Fitting an antibody Fv to the helical face of ribosomal protein bS20

An arginine projects from one helix of the target, offering a binder both a positive charge and a long stem to lie against. A neighbouring helix presents another, and lysines and histidines surround the pair. The target is small ribosomal subunit protein bS20 from Calditrichota, and the binder is an antibody Fv. Every structure here is computed, and every statement about binding is inferred from those models rather than measured.

Target sequence: MAHHQSALKRIRTSEKKRQVNRQNKSKLHTLTKAVRIAESKEDGQNALNRIIPFLDKLASNNVIHKNKASNQKSRLTKHVNQLS

Starting design: VH: QVQLQESGPGLVAPSQSLSITCTVSGFSLTIYDVNWVRQPPGKGLEWLGMIKSSGSTNYNSALKSRLSISKDNSKSQVFLKMNSLHTDDTARYYCAREVIGIMEYWGQGTTLTVSS VL: DIVLTQSPASLSASVGETVTITCRASGNIDGELAWYQQKQGKSPQLLVYYADMLGDGVPSRFSGSGSGTQYSLKINSLQPEDFGSYYCQHNDGTPNTFGGGTKLEIK

Backbone model:
Amino acid sequence: MAHHQSALKRIRTSEKKRQVNRQNKSKLHTLTKAVRIAESKEDGQNALNRIIPFLDKLASNNVIHKNKASNQKSRLTKHVNQLS
Amino acid sequence: QVQLQESGPGLVAPSQSLSITCTVSGFSLTIYDVNWVRQPPGKGLEWLGMIKSSGSTNYNSALKSRLSISKDNSKSQVFLKMNSLHTDDTARYYCAREVIGIMEYWGQGTTLTVSS
Amino acid sequence: DIVLTQSPASLSASVGETVTITCRASGNIDGELAWYQQKQGKSPQLLVYYADMLGDGVPSRFSGSGSGTQYSLKINSLQPEDFGSYYCQHNDGTPNTFGGGTKLEIK
């Protein structure tokens, strides 16, 4: 049987990790939405300038796979390039 | 507000051709891609094809020989044509606006019945 | 071509239950998967995109997860309005991009 104090510490540590993951997902959602709803190239480029570094940060911290980050950057950039 | 509305013939005889029009408002076809999806009665969704803002097209490989998608940017219309109809083509036909692989806005669909 | 195999094909559940629907891809799709809800007689509506991001206005009782070839949609505490059909979708412009669907019925 695991020690009660060790189990409580693991529960608290797991909650902190879940909270950080929720923050990353929320920020990724907000930044992705800004690109998706942009109606001008200027707004789209501003949105890209915010999300690309964030995707790179998530990939370098192994929060997402490098291939996922690269694919997302490519798709977002292609969309913005089509805007006027 | 983004809207798509499909209109078509409703009933068509086998071996004839289908033409369905998707009329869009609230966005420009020079910027956004449009997809066509159909759903036979009581069955699942089947992707038919798409036309990109550039005018280039992609089709479901199983239907490619019978499909043609085109558009008129100035009229805000996308056209689906399908040749050599048979009863299995009976379905509800949808158009949907795509942004980055996501179809967030759909038309209400129009029903095509292929029957002699 | 990527084939999506969705399971189960139909599911009965009671209001308040938690259900999970799965979608398996024939090859790695790197989280490029969306989930749609379709109520009878209505157009499909986006629930989840990029495997785990909620669409606008989608209640938080819906969640998506998965990576590689295995993906899931989870619905916590089912509500009466959640009954209908659910479809996974991989959209890179290739044919046959929808799963076969899951019909969720009230028990």

Binder residues carry the prefix VH or VL and are numbered sequentially along each chain, not by an antibody scheme. Residues without a prefix belong to the target. At the start, the first arginine, R36, forms a salt bridge with VH E104 and rests against VH V99. The second, R75, pairs with VL E32, while VH I100 lies across R75, L76 and H79. Each variant is made from, and compared with, the best design so far, called the incumbent.

The first variant combines VH D33N with VL D30N, and predicted binding is much stronger. Both edits replace a carboxylate with a neutral amide of similar size. VH position 33, in CDR-H1, has no steady target contact in either form, and VL position 30, in CDR-L1, only grazes K68 and N71, adding N67 after the edit. The larger changes lie elsewhere: VH Y32 leaves H79 to hydrogen-bond with E39, VH I31 settles against E39, and R75 loses backbone hydrogen bonds involving VH I100 and VL N91. Removing a negative charge from CDR-H1 may ease its approach to the acidic E39, although neither edit is isolated. Both are carried forward.

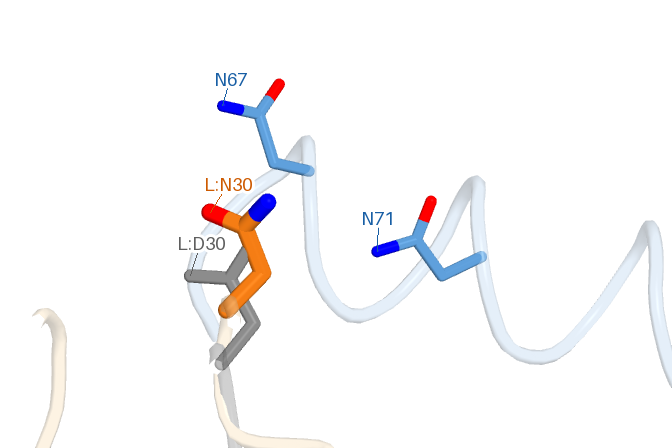
VL D30N beside N67 and N71, with the old side chain in gray, the new one in orange and target residues in blue. Each close-up shows one of several predicted models, with close polar atoms joined by dashes; the description keeps to bonds found in a majority of the models.

With VL N30E and VL G93D, predicted binding is weaker. VL D93, in CDR-L3, gains a salt bridge to K78, while VL E30 remains at the margin of the interface. Contacts shift around CDR-L2, where VL Y49 and VL M53 stop resting on H29 and VL Y50 loses a backbone hydrogen bond with K68. The added charge pairing apparently fails to pay for this rearrangement, and the incumbent stays.

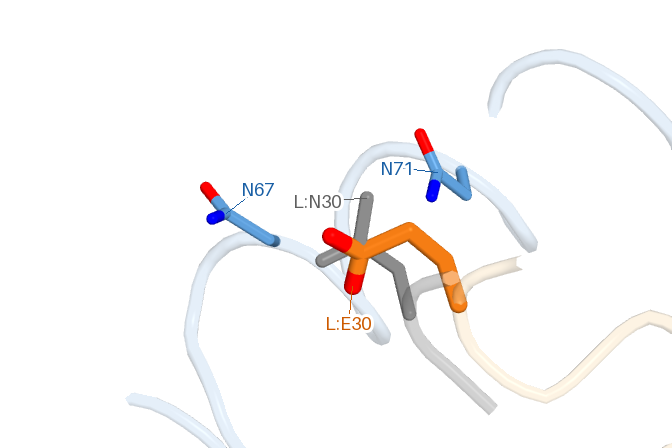
VL N30E near N67 and N71.

The pair VL E32R and VL D56E is expected to hurt greatly. The variant cannot be placed reliably on the target, so only the old contacts offer an explanation. VL E32 pairs with R75, and an arginine in its place would set like charges together. That seems a likelier cause than lengthening VL D56, which keeps the charge suited to its partner K33, but the effects cannot be separated.

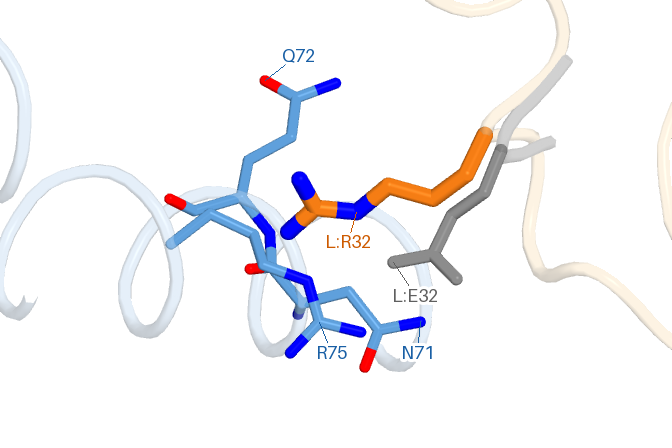
VL E32R laid onto the incumbent's pose, with N71, Q72 and R75.

VH I102G together with VL I29L makes predicted binding much weaker, leaving no dependable model of the complex. The old contacts do little to explain this: VH I102, in CDR-H3, only brushes R36, and VL I29 has no lasting contact with the target. Either may support the shape of its loop, which a flexible glycine or a differently branched leucine could disturb.

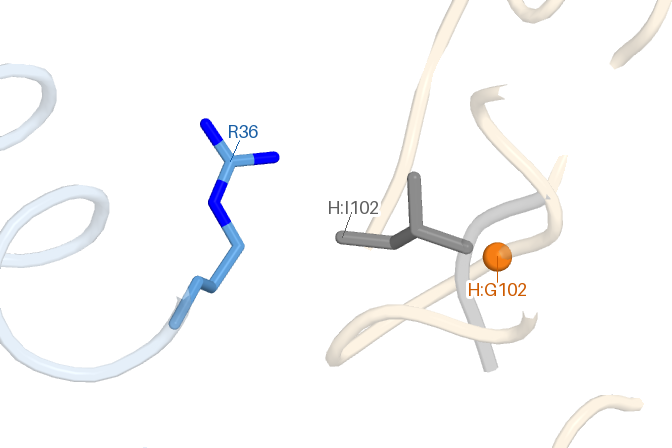
VH I102G next to R36.

When VH S53N accompanies VH I100V, predicted binding is much weaker, and the Fv's position becomes uncertain. VH S53, in CDR-H2, scarcely reaches Q82 in the incumbent, whereas VH I100 lies against R36, R75, L76 and H79. Valine might loosen that packing while offering no polar interaction in return, though the larger asparagine could also be responsible.

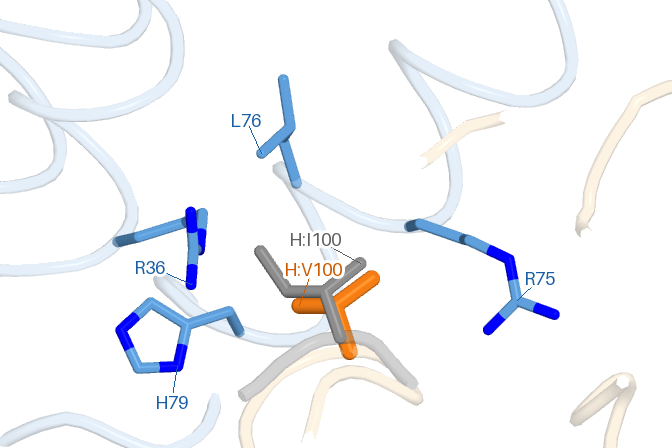
VH I100V among R36, R75, L76 and H79.

The combination of VH Y32R and VH I100S is expected to help. At VH position 32, the tyrosine's contacts with E39 give way to hydrogen bonds from arginine to the backbone of I37 and A38. A target helix ends here, and its exposed carbonyls plausibly suit a long, positive donor. VH S100 exchanges the isoleucine's broad packing for a hydrogen bond to H79, so a large hydrophobic residue is not indispensable there. New backbone hydrogen bonds link VH V99 with R36 and VL N30 with R75, while VL Y49 releases H29. The edits share the credit, and this variant becomes the incumbent.

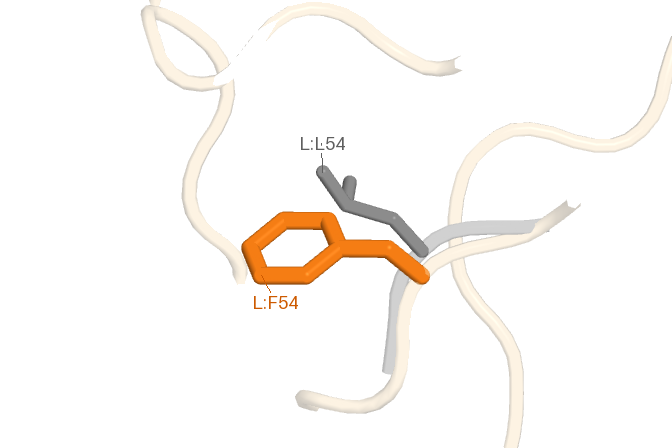
VL L54F in close-up.



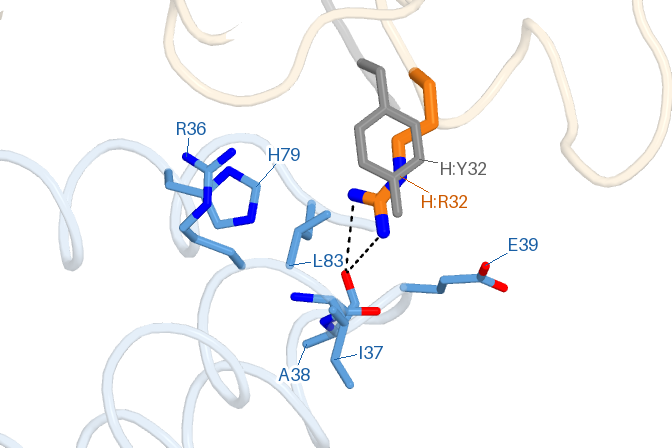
VH Y32R with R36, I37, A38, E39, H79 and L83.

Before those two edits are adopted, the preceding incumbent also receives VL L54F and VL D92T, and predicted binding is weaker. VL position 54 keeps its backbone hydrogen bond with H29, but VL position 92 loses one with R75. Although VL N91 picks up such a bond, VH Y32 leaves E39 for the backbone of R36, suggesting an unhelpful shift across the interface. Neither edit is kept.

Applied to the incumbent carrying VH R32 and VH S100, VL Y50L and VL M53Q give much weaker predicted binding, with no reliable placement. In CDR-L2, VL Y50 spans T32, R36, Q72 and R75 and hydrogen-bonds to R36, while VL M53 covers L28 and T32. Leucine has neither the ring nor the hydroxyl, and glutamine brings a polar amide to a partly hydrophobic patch. Either change could undermine the fit.

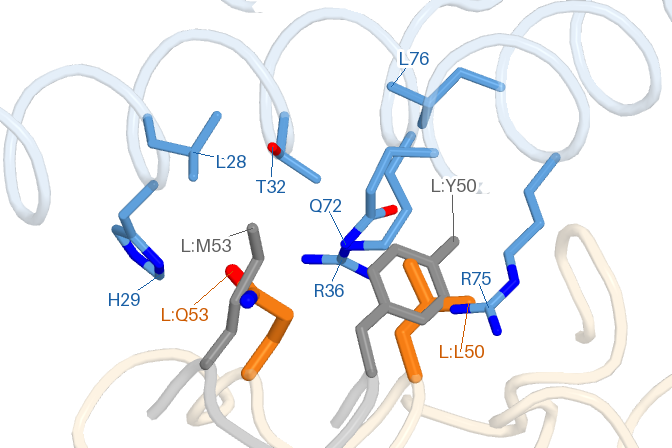
VL Y50L and VL M53Q facing L28, H29, T32, R36, Q72, R75 and L76.

VH R32Y and VL N30D restore two starting residues and are expected to hurt severely. No convincing complex emerges. The edits alter the residue that bonds to the I37 and A38 backbone and one that has a backbone bond with R75. Both restored residues were accommodated in the starting design, which suggests that their value depends on context, perhaps on whether VH position 100 holds isoleucine or serine.

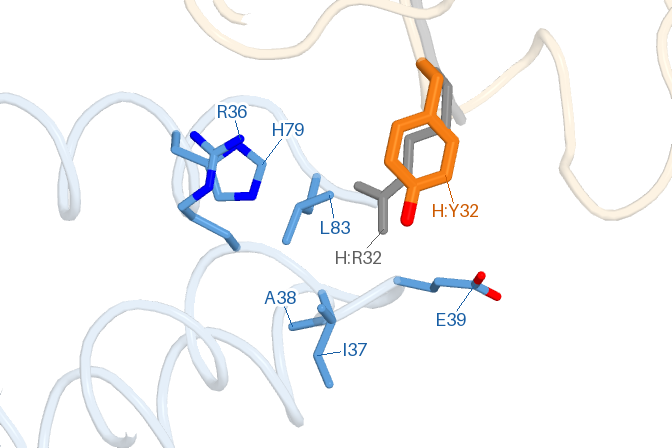
VH R32Y laid onto the incumbent's pose, near I37, A38 and E39.

For VH I31D with VL Y49K, predicted binding is much weaker and the binding geometry is unresolved. VH I31 rests on E39, and the framework residue VL Y49 rests on R36. Each edit puts a charge beside a target residue of the same sign, so repulsion is a reasonable explanation at either site.

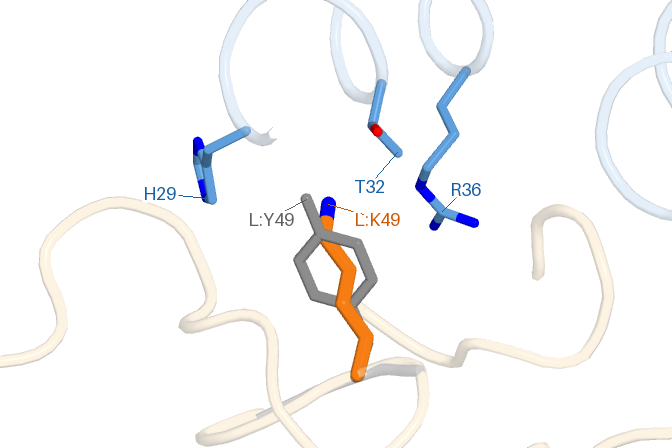
VL Y49K laid onto the incumbent's pose, with H29, T32 and R36.

Introducing VL G31D and VL Y49M makes predicted binding stronger. Where glycine only skimmed R75, VL D31 forms a salt bridge with K68 and a hydrogen bond with N71. VL M49 preserves the contact with R36 using a flexible, uncharged side chain. Nearby, VL N30 gains a backbone hydrogen bond with N71 and VL M53 reaches H29, while VH S100 now lies against H79 without hydrogen-bonding to it. The aspartate offers the most visible explanation, but methionine may contribute, and both enter the incumbent.

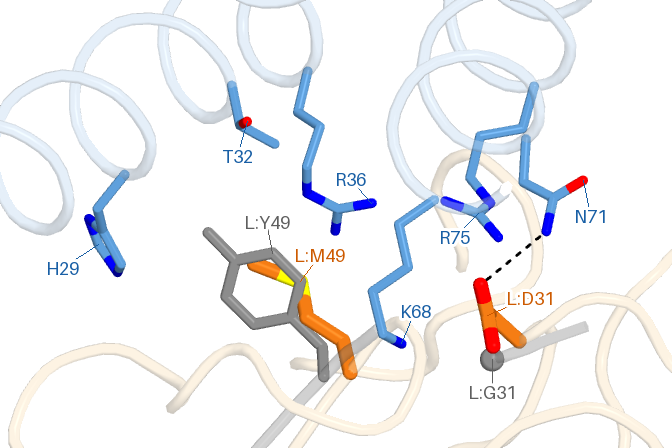
VL G31D and VL Y49M with H29, T32, R36, K68, N71 and R75.

A variant bearing VL Y50H and VL L54Q has weaker predicted binding. Histidine touches and hydrogen-bonds to R75 but gives up the tyrosine's contacts with T32 and R36. VL Q54 retains the backbone bond with H29, whereas VL N30 loses its bonds with N71 and R75. The smaller ring appears less able to join the two helices, and the incumbent stands.

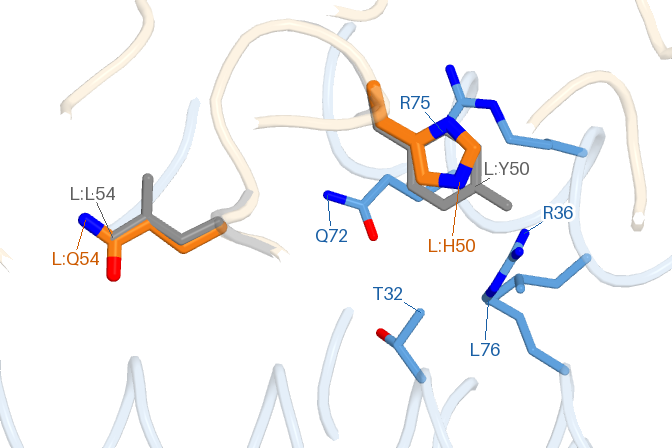
VL Y50H and VL L54Q with T32, R36, Q72, R75 and L76.

Shortening two acids, through VH E104D and VL E32D, leaves predicted binding essentially unchanged. Their respective salt bridges to R36 and R75 survive, although VL D32 no longer lies along R75. Charge seems to matter more than reach at these positions. The incumbent keeps its glutamates.

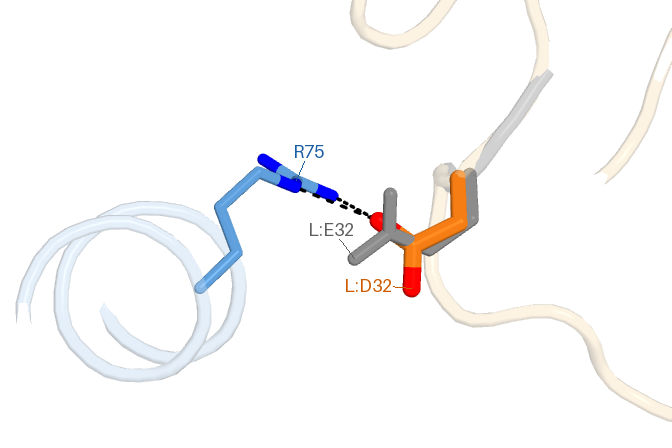
VL E32D beside R75.

VH I31H and VH V99W are together expected to hurt considerably, and the models settle on no trustworthy arrangement. VH V99 sits close against R36 and shares a backbone hydrogen bond with it, so tryptophan may simply be too large. Histidine at VH position 31 could also disturb the contact with E39.

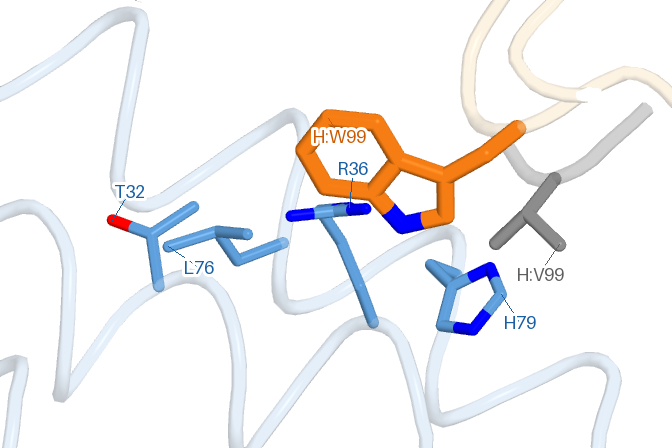
VH V99W with T32, R36, L76 and H79.

After VL D52Q and VL M53L, predicted binding is much weaker, and the new contacts cannot be read with confidence. Glutamine removes the charge with which VL D52 pairs with K68. Leucine remains hydrophobic, but it is shorter and branched, and may not follow methionine across L28, H29 and T32.

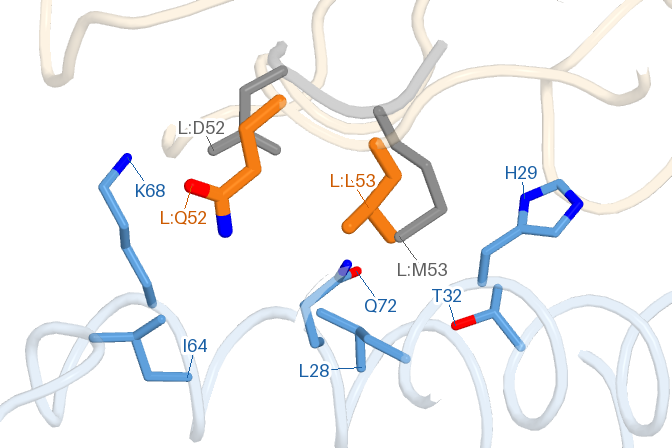
VL D52Q and VL M53L near L28, H29, T32, I64, K68 and Q72.

Pairing VL Y50F with VL L54M yields much weaker predicted binding. Phenylalanine stays against R75 but loses the hydrogen bond to R36 and the packing with T32 and R36. VL M54 keeps the backbone bond with H29, yet VL N30 and VL D31 both lose bonds with N71, and VH S100 leaves H79. The tyrosine hydroxyl may help align the whole interface. However, every variant that replaces VL L54 also fares worse, so that edit may share the blame.

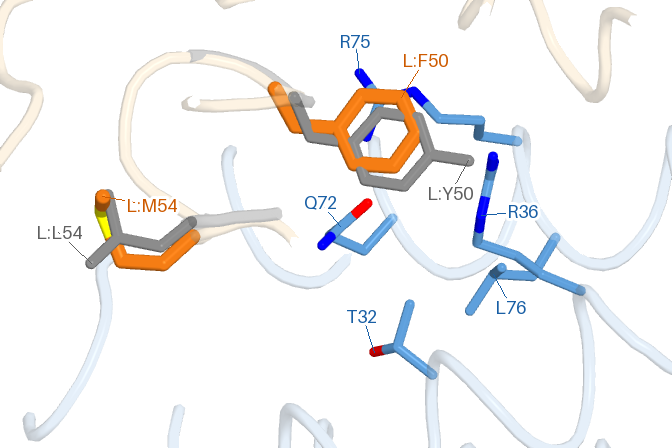
VL Y50F and VL L54M with T32, R36, Q72, R75 and L76.

The best design overall carries VH Y32R, VH D33N and VH I100S with VL D30N, VL G31D and VL Y49M. Its predicted binding is much stronger than that of the starting design, and its interface is modelled with confidence.

Final design: VH: QVQLQESGPGLVAPSQSLSITCTVSGFSLTIRNVNWVRQPPGKGLEWLGMIKSSGSTNYNSALKSRLSISKDNSKSQVFLKMNSLHTDDTARYYCAREVSGIMEYWGQGTTLTVSS VL: DIVLTQSPASLSASVGETVTITCRASGNINDELAWYQQKQGKSPQLLVMYADMLGDGVPSRFSGSGSGTQYSLKINSLQPEDFGSYYCQHNDGTPNTFGGGTKLEIK

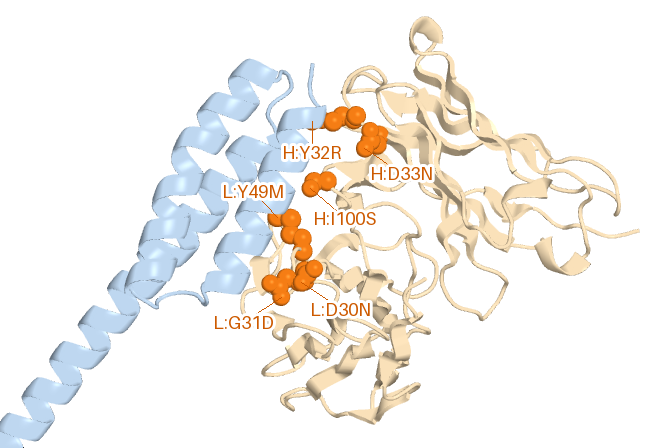
The whole final complex, with the target in pale blue, the binder in pale orange and side chains that differ from the start as orange spheres.

The predictions favor a binder that meets this target's basic residues with well-placed acids: VH E104 for R36, VL E32 for R75, VL D31 and VL D52 for K68, and VL D56 for K33. Aspartate serves about as well as glutamate opposite the two arginines. Between the helices they favor VL Y50, whose ring and hydroxyl let it engage both arginines, supported by uncharged packing from VH V99, VH I102 and VL M49 around R36 and from VL M53 across L28, H29 and T32. At the end of the R36 helix, they favor VH R32 as a donor to the backbone, in combination with a small VH S100 beside H79.

Acid is not favored everywhere, since the preferred design has neutral asparagines at VH 33 and VL 30. With the caution that all edits come in pairs, the predictions argue against positive charges facing R36 or R75, a negative charge facing E39, added bulk at VH 99, glycine at VH 102, and replacement of the CDR-L2 residues VL Y50, VL D52, VL M53 and VL L54.